# Antibody variants against the outer membrane usher protein FimD

FimD target, from Enterobacterales: MLAHADGVTLSQPMNDTVVLIKAPGADNVRVENQTGVQTDWRGYAVLPYATEYRENRVALDTNSLADNVDLDDAVASVVPTHGAIVRAEFKAHVGLKLLMSLIYNGKPVPFGALVTSDDSQGSSIVADNGQVYLSGMPLAGKVRAKWGEGPNASCEASYSLPPENQNQTLSQLSTECR

Starting antibody Fv, numbered sequentially along each chain: VH: QVQLQESGPGLVKPSETLSLTCTVSGFSIRHAHWHWVRQAPGKGLEWLGVIGRSGNTYYNTPFTSRLTISVDTSKNQFSLKLSSVTAADTAVYYCARSEGEVITHWGQGTLVTVSS VL: EIVLTQSPDFQSVTPKEKVTITCRASQSVLIELHWYQQKPDQSPKLLIKHAKELESGIPSRFSGSGSGTDFTLTINSLEAEDAATYYCQQTFSYQPTFGQGTKLEIK

Predicted starting complex, target first:
């Protein structure tokens, strides 16, 4: 998806095409095949030249991600117009990585249930045995699982983890979903 | 669920160092950026600086020589030290959290008065 | 440094009216402009991010628009509780800056 700068004044000549990388949460991440280019504390980086009217592949080097960062997609494609500043946007989730086992009425939440959280912008799908992987999670929060319509096809679970869990790559827990 | 609380002395003498601590609950301090923003009485908001989740600091230019922001991960806290204060540093000081560039959570603020 | 200039500095408003606050940047910030509300004796609260994205839990009477250098915060049908000071903030530059604020009071 493409955007171009409207009214932007940069140090680049008007006939140059520039990509602004925006990856909030993915700070200090290297840009693939762009030596010396990495995102700053805002998750921003600038690629000073792009090919106009063509698909330009922009990729973040996933090997440079911090352990607490997940990306929805490490690759974005942009098609800039002449002299444009286009945005290549990446969605990062920063926080705990949780592997939760959700139990509803004594049984695992069904395979394929959709799990969401107010504390994360993404969603995840329940796998076997009520397990769901979530990233970008706080030490305490709520998740909601839904697998159908009606009052017996959804539930909510709350969790709270001690501060020590911030030092772990993955936190595993089993939680009642009501 | 994320809560931030500033603490520290409310009165500081001129030329001394203003020191504040922000205690973070409900979220890991290693997983966000932590800001200090101040507001002089009757005035607007002034961004002081940020310590990123990597531990790197970025300060507003007028404060680069006087400001230190640091993190204590074991206590889930971060702090502000502002040296050589004058009456112009009297303000309400806020700690704040961002995931990327946008501040989404603010502390309650604490008034620090610089006076003899 | 990117300077943000808000207009007006102060406005006395009547409930149920439409209120418009502007923010002008000294150079383009693309859409990297955010709006905060600060009620008396309270901390700021994020209203709108990236010019027009309403933050979760913020009433739909608030909206934002603009790009580049000219931005607008609109309150459709003002409520008494909206009496507050409103700040724009840019995060396009390496060091964020705030506008000087716009204070709304109820007549």
């Amino acid at each position: 998806m493409l955007a171009h700068a409207d009214g932007v004044t940069l140090s680049q000549p008007m006939n140059d095409t520039v990509v602004l990388i925006k990856a909030p949460g993915a700070d200090n991440v290297r840009v693939e095949n762009q030596t010396g280019v990495q995102t700053d504390w805002r998750g921003y980086a600038v690629l000073p030249y792009a090919t106009e009217y063509r698909e330009n592949r922009v990729a973040l080097d996933t090997n440079s991600l911090a352990d607490n960062v997940d990306l929805d997609d490490a690759v974005a494609s942009v098609v800039p117009t002449h002299g444009a500043i286009v945005r290549a946007e990446f969605k990062a989730h920063v926080g705990l990585k949780l592997l939760m086992s959700l139990i509803y009425n004594g049984k695992p939440v069904p395979f394929g249930a959709l799990v969401t959280s107010d504390d994360s912008q993404g969603s995840s799908i329940v796998a076997d045995n009520g397990q769901v992987y979530l990233s970008g999670m706080p030490l305490a929060g709520k998740v909601r699982a839904k697998w159908g319509e009606g009052p017996n096809a959804s539930c909510e679970a709350s969790y709270s983890l001690p501060p020590e869990n911030q030092n772990q790559t993955l936190s595993q827990l089993s939680t009642e979903c009501r | 669920q994320v809560q931030l609380q500033e603490s520290g002395p409310g009165l500081v003498k001129p030329s001394e160092t203003l020191s504040l601590t922000c205690t973070v609950s409900g979220f890991s301090i290693r997983h966000a950026h932590w800001h200090w923003v101040r507001q002089a009485p009757g005035k607007g908001l002034e961004w002081l600086g940020v310590i990123g989740r990597s531990g790197n600091t970025y300060y507003n230019t007028p404060f680069t020589s006087r400001l230190t922001i640091s993190v204590d991960t074991s206590k889930n806290q971060f702090s502000l030290k502002l040296s050589s204060v004058t009456a112009a540093d009297t303000a309400v000081y806020y700690c704040a959290r961002s995931e990327g560039e946008v501040i989404t959570h603010w502390g309650q603020g604490t008034l620090v008065t610089v006076s003899s | 440094e990117i300077v943000l200039t808000q207009s007006p500095d102060f406005q006395s408003v009547t409930p149920k009216e439409k209120v418009t606050i502007t923010c002008r940047a000294s150079q383009s910030v693309l859409i990297e402009l955010h709006w905060y509300q600060q009620k008396p004796d309270q901390s700021p609260k994020l209203l709108i991010k990236h010019a027009k994205e309403l933050e979760s839990g913020i009433p739909s009477r608030f909206s934002g628009s603009g790009s580049g250098t000219d931005f607008t915060l609109t309150i459709n049908s003002l409520e008494a509780e909206d009496a507050a000071t409103y700040y724009c903030q840019q995060t396009f530059s390496y060091q964020p800056t705030f506008g000087q604020g716009t204070k709304l009071e109820i007549k």

Every structure and binding effect described here was computed rather than measured.

## Trial 1: light tyrosine 94 to glycine

Light Tyr94, in CDR-L3, rested against target Trp41. Its mutation to glycine was predicted to impair binding and was dropped. Gly94 only grazed target Asp6, Gly7 and Arg42, so removing the side chain probably cost useful packing and may have loosened the loop.

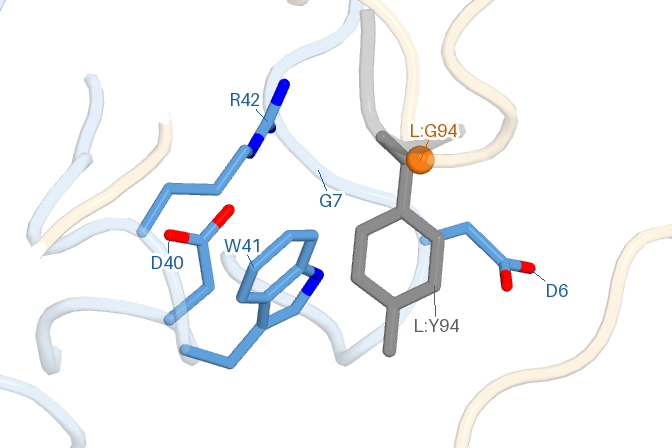
Light tyrosine 94 to glycine near target Asp6, Trp41 and Arg42, with the old side chain gray, the new residue orange and the target blue. In every panel, a dashed line is a polar contact in that particular model; the description keeps to bonds found in a majority of the models.

## Trial 2: heavy histidine 31 to phenylalanine

In CDR-H1, heavy His31 hydrogen-bonded to target Asn68 and touched Gly95 and Leu96. Phenylalanine left predicted binding about the same and was not retained. Its ring met those residues and target Val94, perhaps offsetting the lost hydrogen bond.

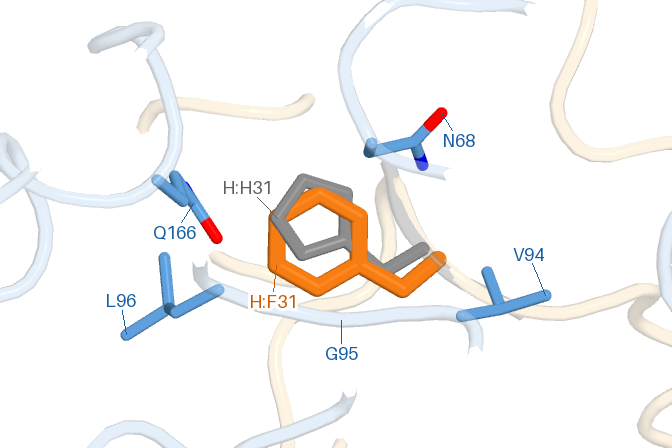
Heavy histidine 31 to phenylalanine beside target Asn68, Val94, Gly95 and Leu96.

## Trial 3: light threonine 91 to glutamine

Light Thr91 hydrogen-bonded through its backbone to target Arg42. The modelled interface held steady with glutamine, and threonine stayed. Gln91 made the same bond, which needs no particular side-chain group.

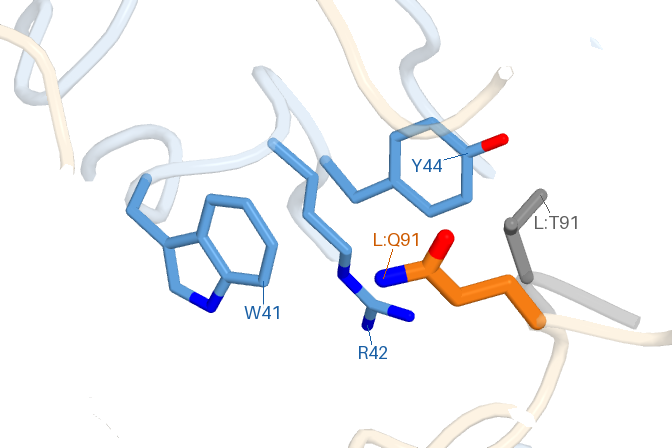
Light threonine 91 to glutamine near target Trp41, Arg42 and Tyr44.

## Trial 4: heavy histidine 33 to lysine

Heavy His33 lay against target Trp41 and hydrogen-bonded to its backbone. Lysine was predicted to diminish binding sharply and was rejected. The complex could not be modelled reliably, leaving the new contacts unknown. A flexible, charged chain may be a poor substitute for a compact ring that both packs and bonds.

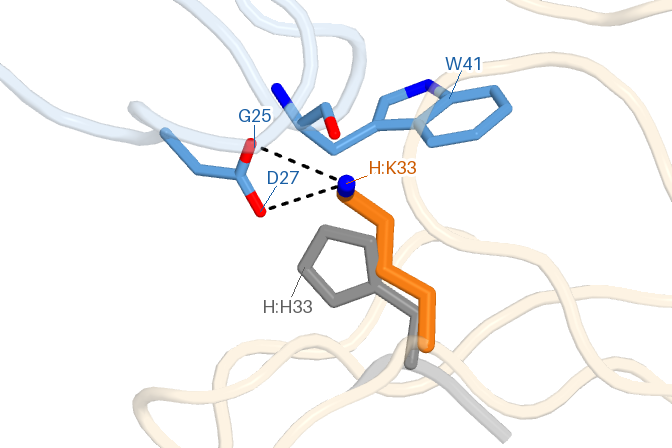
Heavy histidine 33 to lysine with target Gly25, Asp27 and Trp41.

## Trial 5: light isoleucine 31 to aspartate

Light Ile31, in CDR-L1, touched target Arg87. Aspartate made little difference to predicted binding, so the starting sequence remained the working design. Asp31 formed a salt bridge with that arginine, a gain possibly cancelled by the cost of stripping water from the charges.

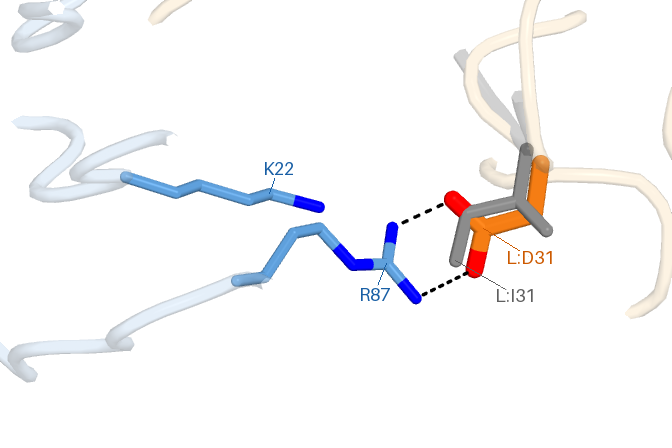
Light isoleucine 31 to aspartate near target Lys22 and Arg87.

## Trial 6: heavy histidine 31 to phenylalanine and arginine 53 to isoleucine

Heavy His31 contacted target Asn68, Gly95 and Leu96. Heavy Arg53, in CDR-H2, bonded to the backbone of target Gly25, touched Val94 and formed a salt bridge with Asp27. Together the mutations were predicted to boost binding, and both entered the working design.

Phe31 kept the histidine's neighbours and reached target Gln166. Ile53 fitted against target Gly25 and Val94 and bonded through its backbone to Asp27, which also gained hydrogen bonds from heavy Ser54. Since Phe31 alone had been neutral, the benefit probably came from isoleucine letting the loop settle, or from the combination.

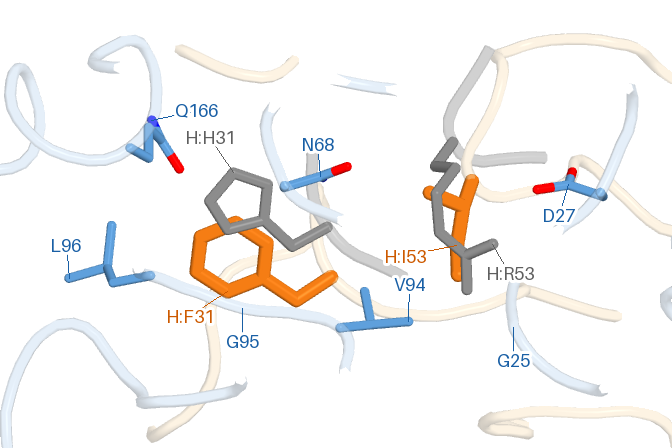
Heavy histidine 31 to phenylalanine and arginine 53 to isoleucine among target Gly25, Asp27, Asn68, Val94 and Gln166.

## Trial 7: light isoleucine 31 to aspartate

Light Ile31 still leaned on target Arg87. With aspartate in this background, the modelled interface improved and the mutation was kept. The salt bridge formed again, heavy His33 again met target Asp27, and heavy Tyr58 reached target Asp40, while contacts with target Asn28 were lost. Charge pairing plausibly helped, but cannot alone explain the difference from trial 5.

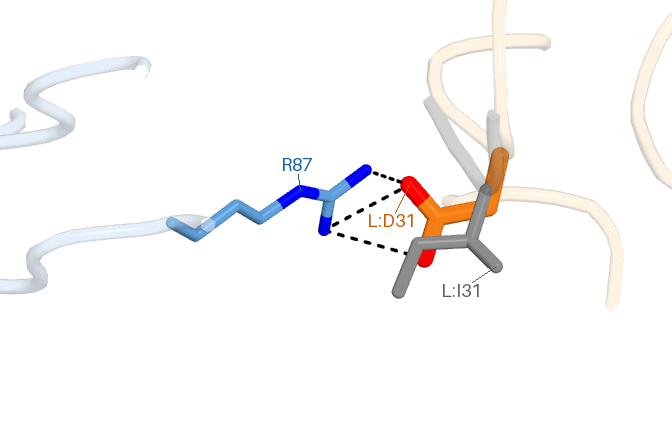
Light isoleucine 31 to aspartate beside target Arg87.

## Trial 8: light glutamine 27 to threonine

Light Gln27 sat against target Gly7. Predicted binding was essentially unchanged by threonine, which was not adopted. Thr27 merely brushed target Thr9, suggesting that the original contact contributed little.

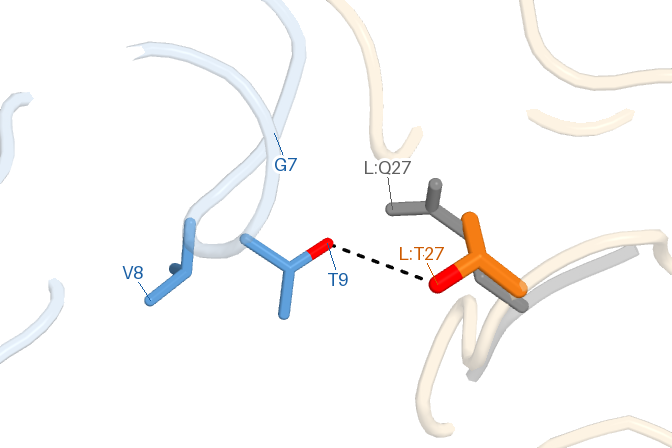
Light glutamine 27 to threonine near target Gly7, Val8 and Thr9.

## Trial 9: heavy isoleucine 53 to arginine and tyrosine 58 to glutamate

Heavy Ile53 contacted target Gly25, Asp27 and Val94, while heavy Tyr58 lay across target Asp40 and Trp41. The modelled interface deteriorated, and neither mutation was kept. Arg53 regained its salt bridge with Asp27, but Glu58 touched only Trp41, and heavy Trp47 lost contact with that residue. Reduced packing may have outweighed the charge pair, though this trial alone could not separate the mutations.

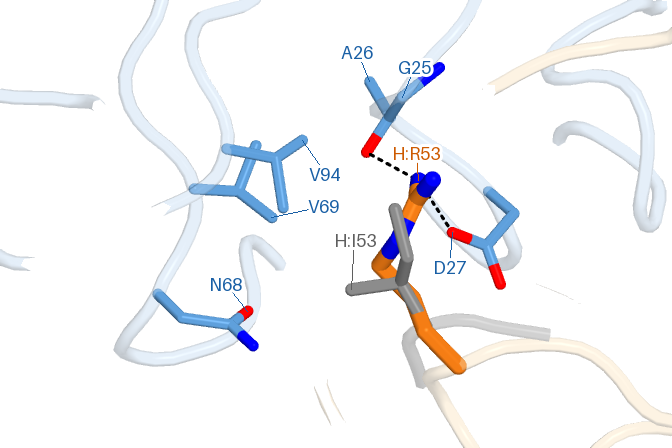
Heavy isoleucine 53 to arginine with target Gly25, Asp27 and Val94.

## Trial 10: heavy tyrosine 58 to glutamate

Heavy Tyr58, lying on target Asp40 and Trp41, was next mutated alone. Predicted binding stayed about level, and tyrosine remained. Glu58 again touched only Trp41, and the heavy Trp47 contact again disappeared. Those losses therefore seemed tolerable, implicating heavy Arg53 in trial 9, at least alongside glutamate.

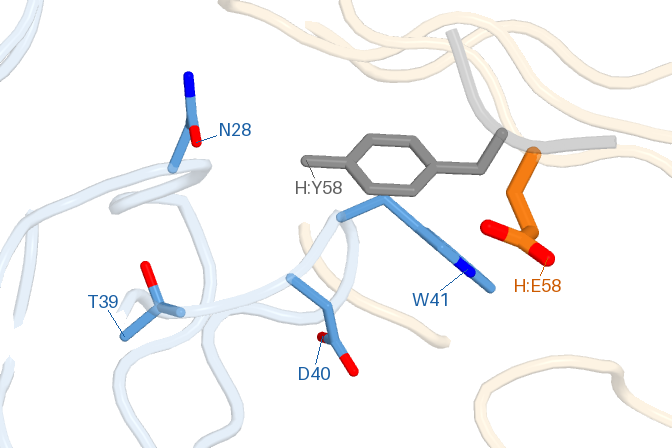
Heavy tyrosine 58 to glutamate near target Asn28, Asp40 and Trp41.

## Trial 11: heavy isoleucine 53 to asparagine and glycine 100 to leucine

Heavy Ile53 nestled against target Gly25 and Val94, while heavy Gly100, in CDR-H3, skimmed target Pro24, Gly25 and Trp41. This pair was predicted to impair binding severely and was discarded. Asn53 bonded to the Gly25 backbone but lost isoleucine's packing. Leu100 met Pro24, and heavy Glu101 lost its salt bridge to target Lys22. Lost nonpolar contact, crowding by leucine or both could have been responsible.

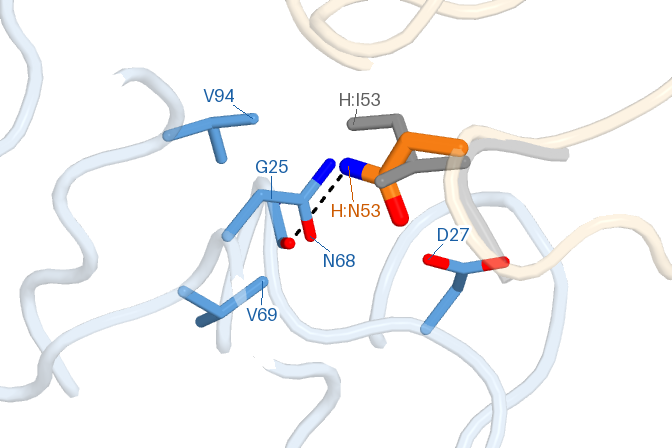
Heavy isoleucine 53 to asparagine beside target Gly25, Asp27 and Val94.

## Trial 12: heavy arginine 30 to asparagine and light tyrosine 94 to arginine

Heavy Arg30 bonded to target Asn68, Gln166 and Asn167. Light Tyr94 now touched target His4 and Asp40 and bonded through its backbone to Trp41. The mutations had no clear net effect on predicted binding and were left out. Asn30 kept the same partners, though without the Gln166 hydrogen bond. Arg94 preserved the backbone bond and added a salt bridge to target Asp6. Gains and losses may have balanced.

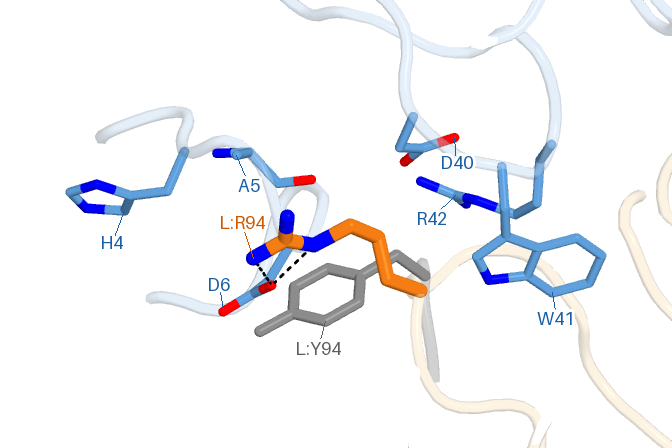
Light tyrosine 94 to arginine among target Ala5, Asp6, Asp40 and Trp41.

## Trial 13: heavy asparagine 56 to arginine

Heavy Asn56, in CDR-H2, touched target Asn28. Arginine was predicted to improve binding and joined the working design. It kept that contact and added a hydrogen bond to Asn28, probably because its longer side chain brought a donor within reach.

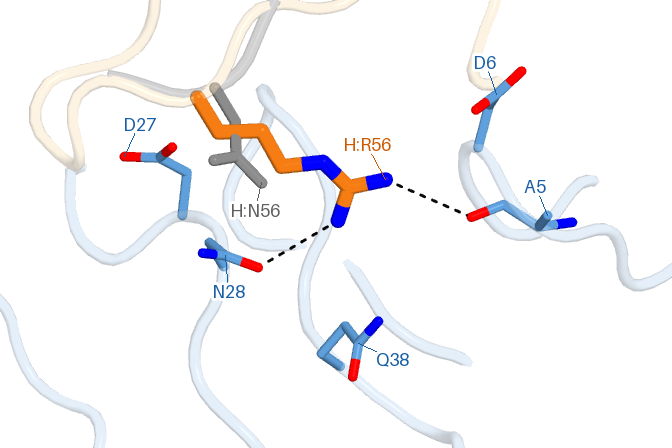
Heavy asparagine 56 to arginine near target Asp6, Asp27 and Asn28.

## Trial 14: light threonine 91 to tyrosine

Light Thr91 held target Arg42 through a backbone hydrogen bond. With tyrosine the modelled interface deteriorated greatly, so threonine stayed. Tyr91 kept the bond and pressed against target Trp41, but heavy Trp47 and Glu101 lost their contacts with that tryptophan. As glutamine had been tolerated earlier, the rigid, bulky ring probably crowded the site.

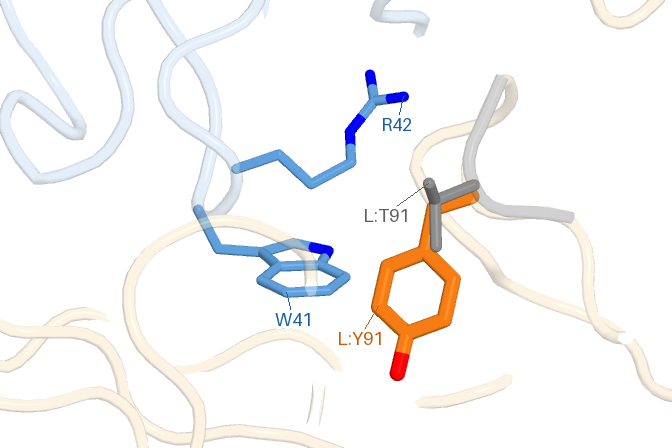
Light threonine 91 to tyrosine beside target Trp41 and Arg42.

## Trial 15: light serine 93 to tyrosine

The backbone of light Ser93 also bonded to target Arg42. Tyrosine scarcely altered predicted binding and was not carried forward. It preserved the bond and reached target Asp6, a gain perhaps offset by heavy Glu101 losing its salt bridge to target Lys22.

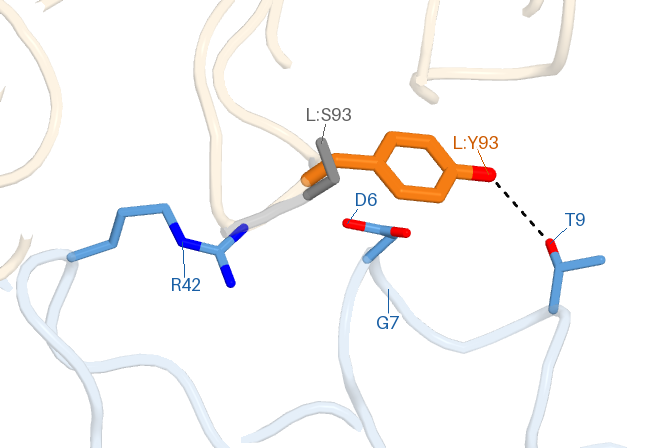
Light serine 93 to tyrosine near target Asp6, Gly7 and Arg42.

## Trial 16: heavy isoleucine 53 to phenylalanine

Heavy Ile53 contacted target Gly25 and Val94, with its backbone bonded to Asp27. Phenylalanine was predicted to diminish binding greatly and was rejected. The ring lay against target Val69 and Val94, and both it and heavy Ser54 lacked the earlier bonds to Asp27. Its bulk probably displaced the loop, so hydrophobicity alone seemed insufficient.

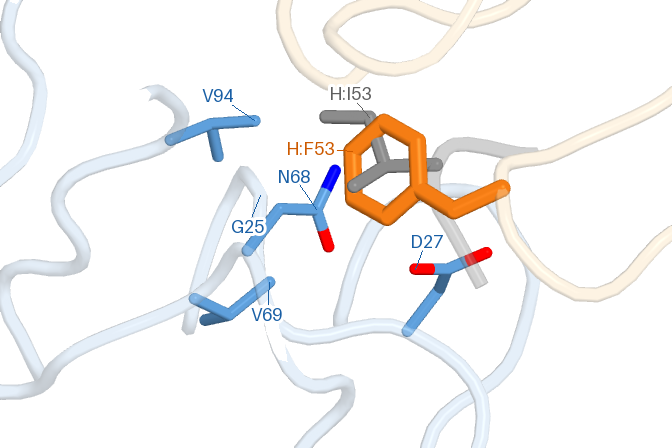
Heavy isoleucine 53 to phenylalanine with target Gly25, Asp27, Val69 and Val94.

## The final design and what FimD wants

The best design was the working design from trial 13: VH: QVQLQESGPGLVKPSETLSLTCTVSGFSIRFAHWHWVRQAPGKGLEWLGVIGISGRTYYNTPFTSRLTISVDTSKNQFSLKLSSVTAADTAVYYCARSEGEVITHWGQGTLVTVSS VL: EIVLTQSPDFQSVTPKEKVTITCRASQSVLDELHWYQQKPDQSPKLLIKHAKELESGIPSRFSGSGSGTDFTLTINSLEAEDAATYYCQQTFSYQPTFGQGTKLEIK

It carried heavy Phe31, Ile53 and Arg56 with light Asp31, and its predicted binding was far better than that of the start.

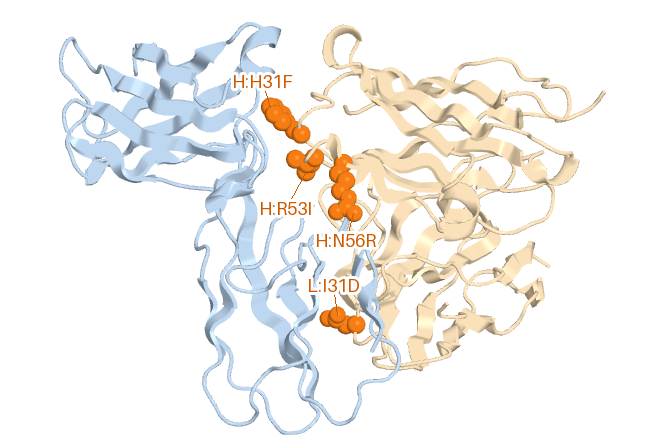
The whole final complex, with FimD pale blue, the antibody pale orange and side chains that differ from the start as orange spheres.

The predictions favored enclosing target Trp41 with heavy His33, His35, Trp47, Val50, Tyr58 and Glu101 and light Tyr94 and Pro96, while the backbone of light residues 91 to 93 held target Arg42. Acidic side chains met the target's other basic residues: light Asp31 paired with Arg87, and light Glu32 and heavy Glu101 with Lys22.

Along target Gly25 to Asn28, the models preferred a compact, nonpolar isoleucine at heavy 53 and a long hydrogen-bond donor at heavy 56. A ring at heavy 31 suited target Asn68, Gly95 and Leu96. Light 27 and 93 and heavy 58 tolerated the substitutions tried. The predictions argued against lysine at heavy 33, bulky rings at heavy 53 or light 91, and glycine at light 94. They also disfavored heavy Arg53 paired with Glu58, and heavy Asn53 paired with Leu100.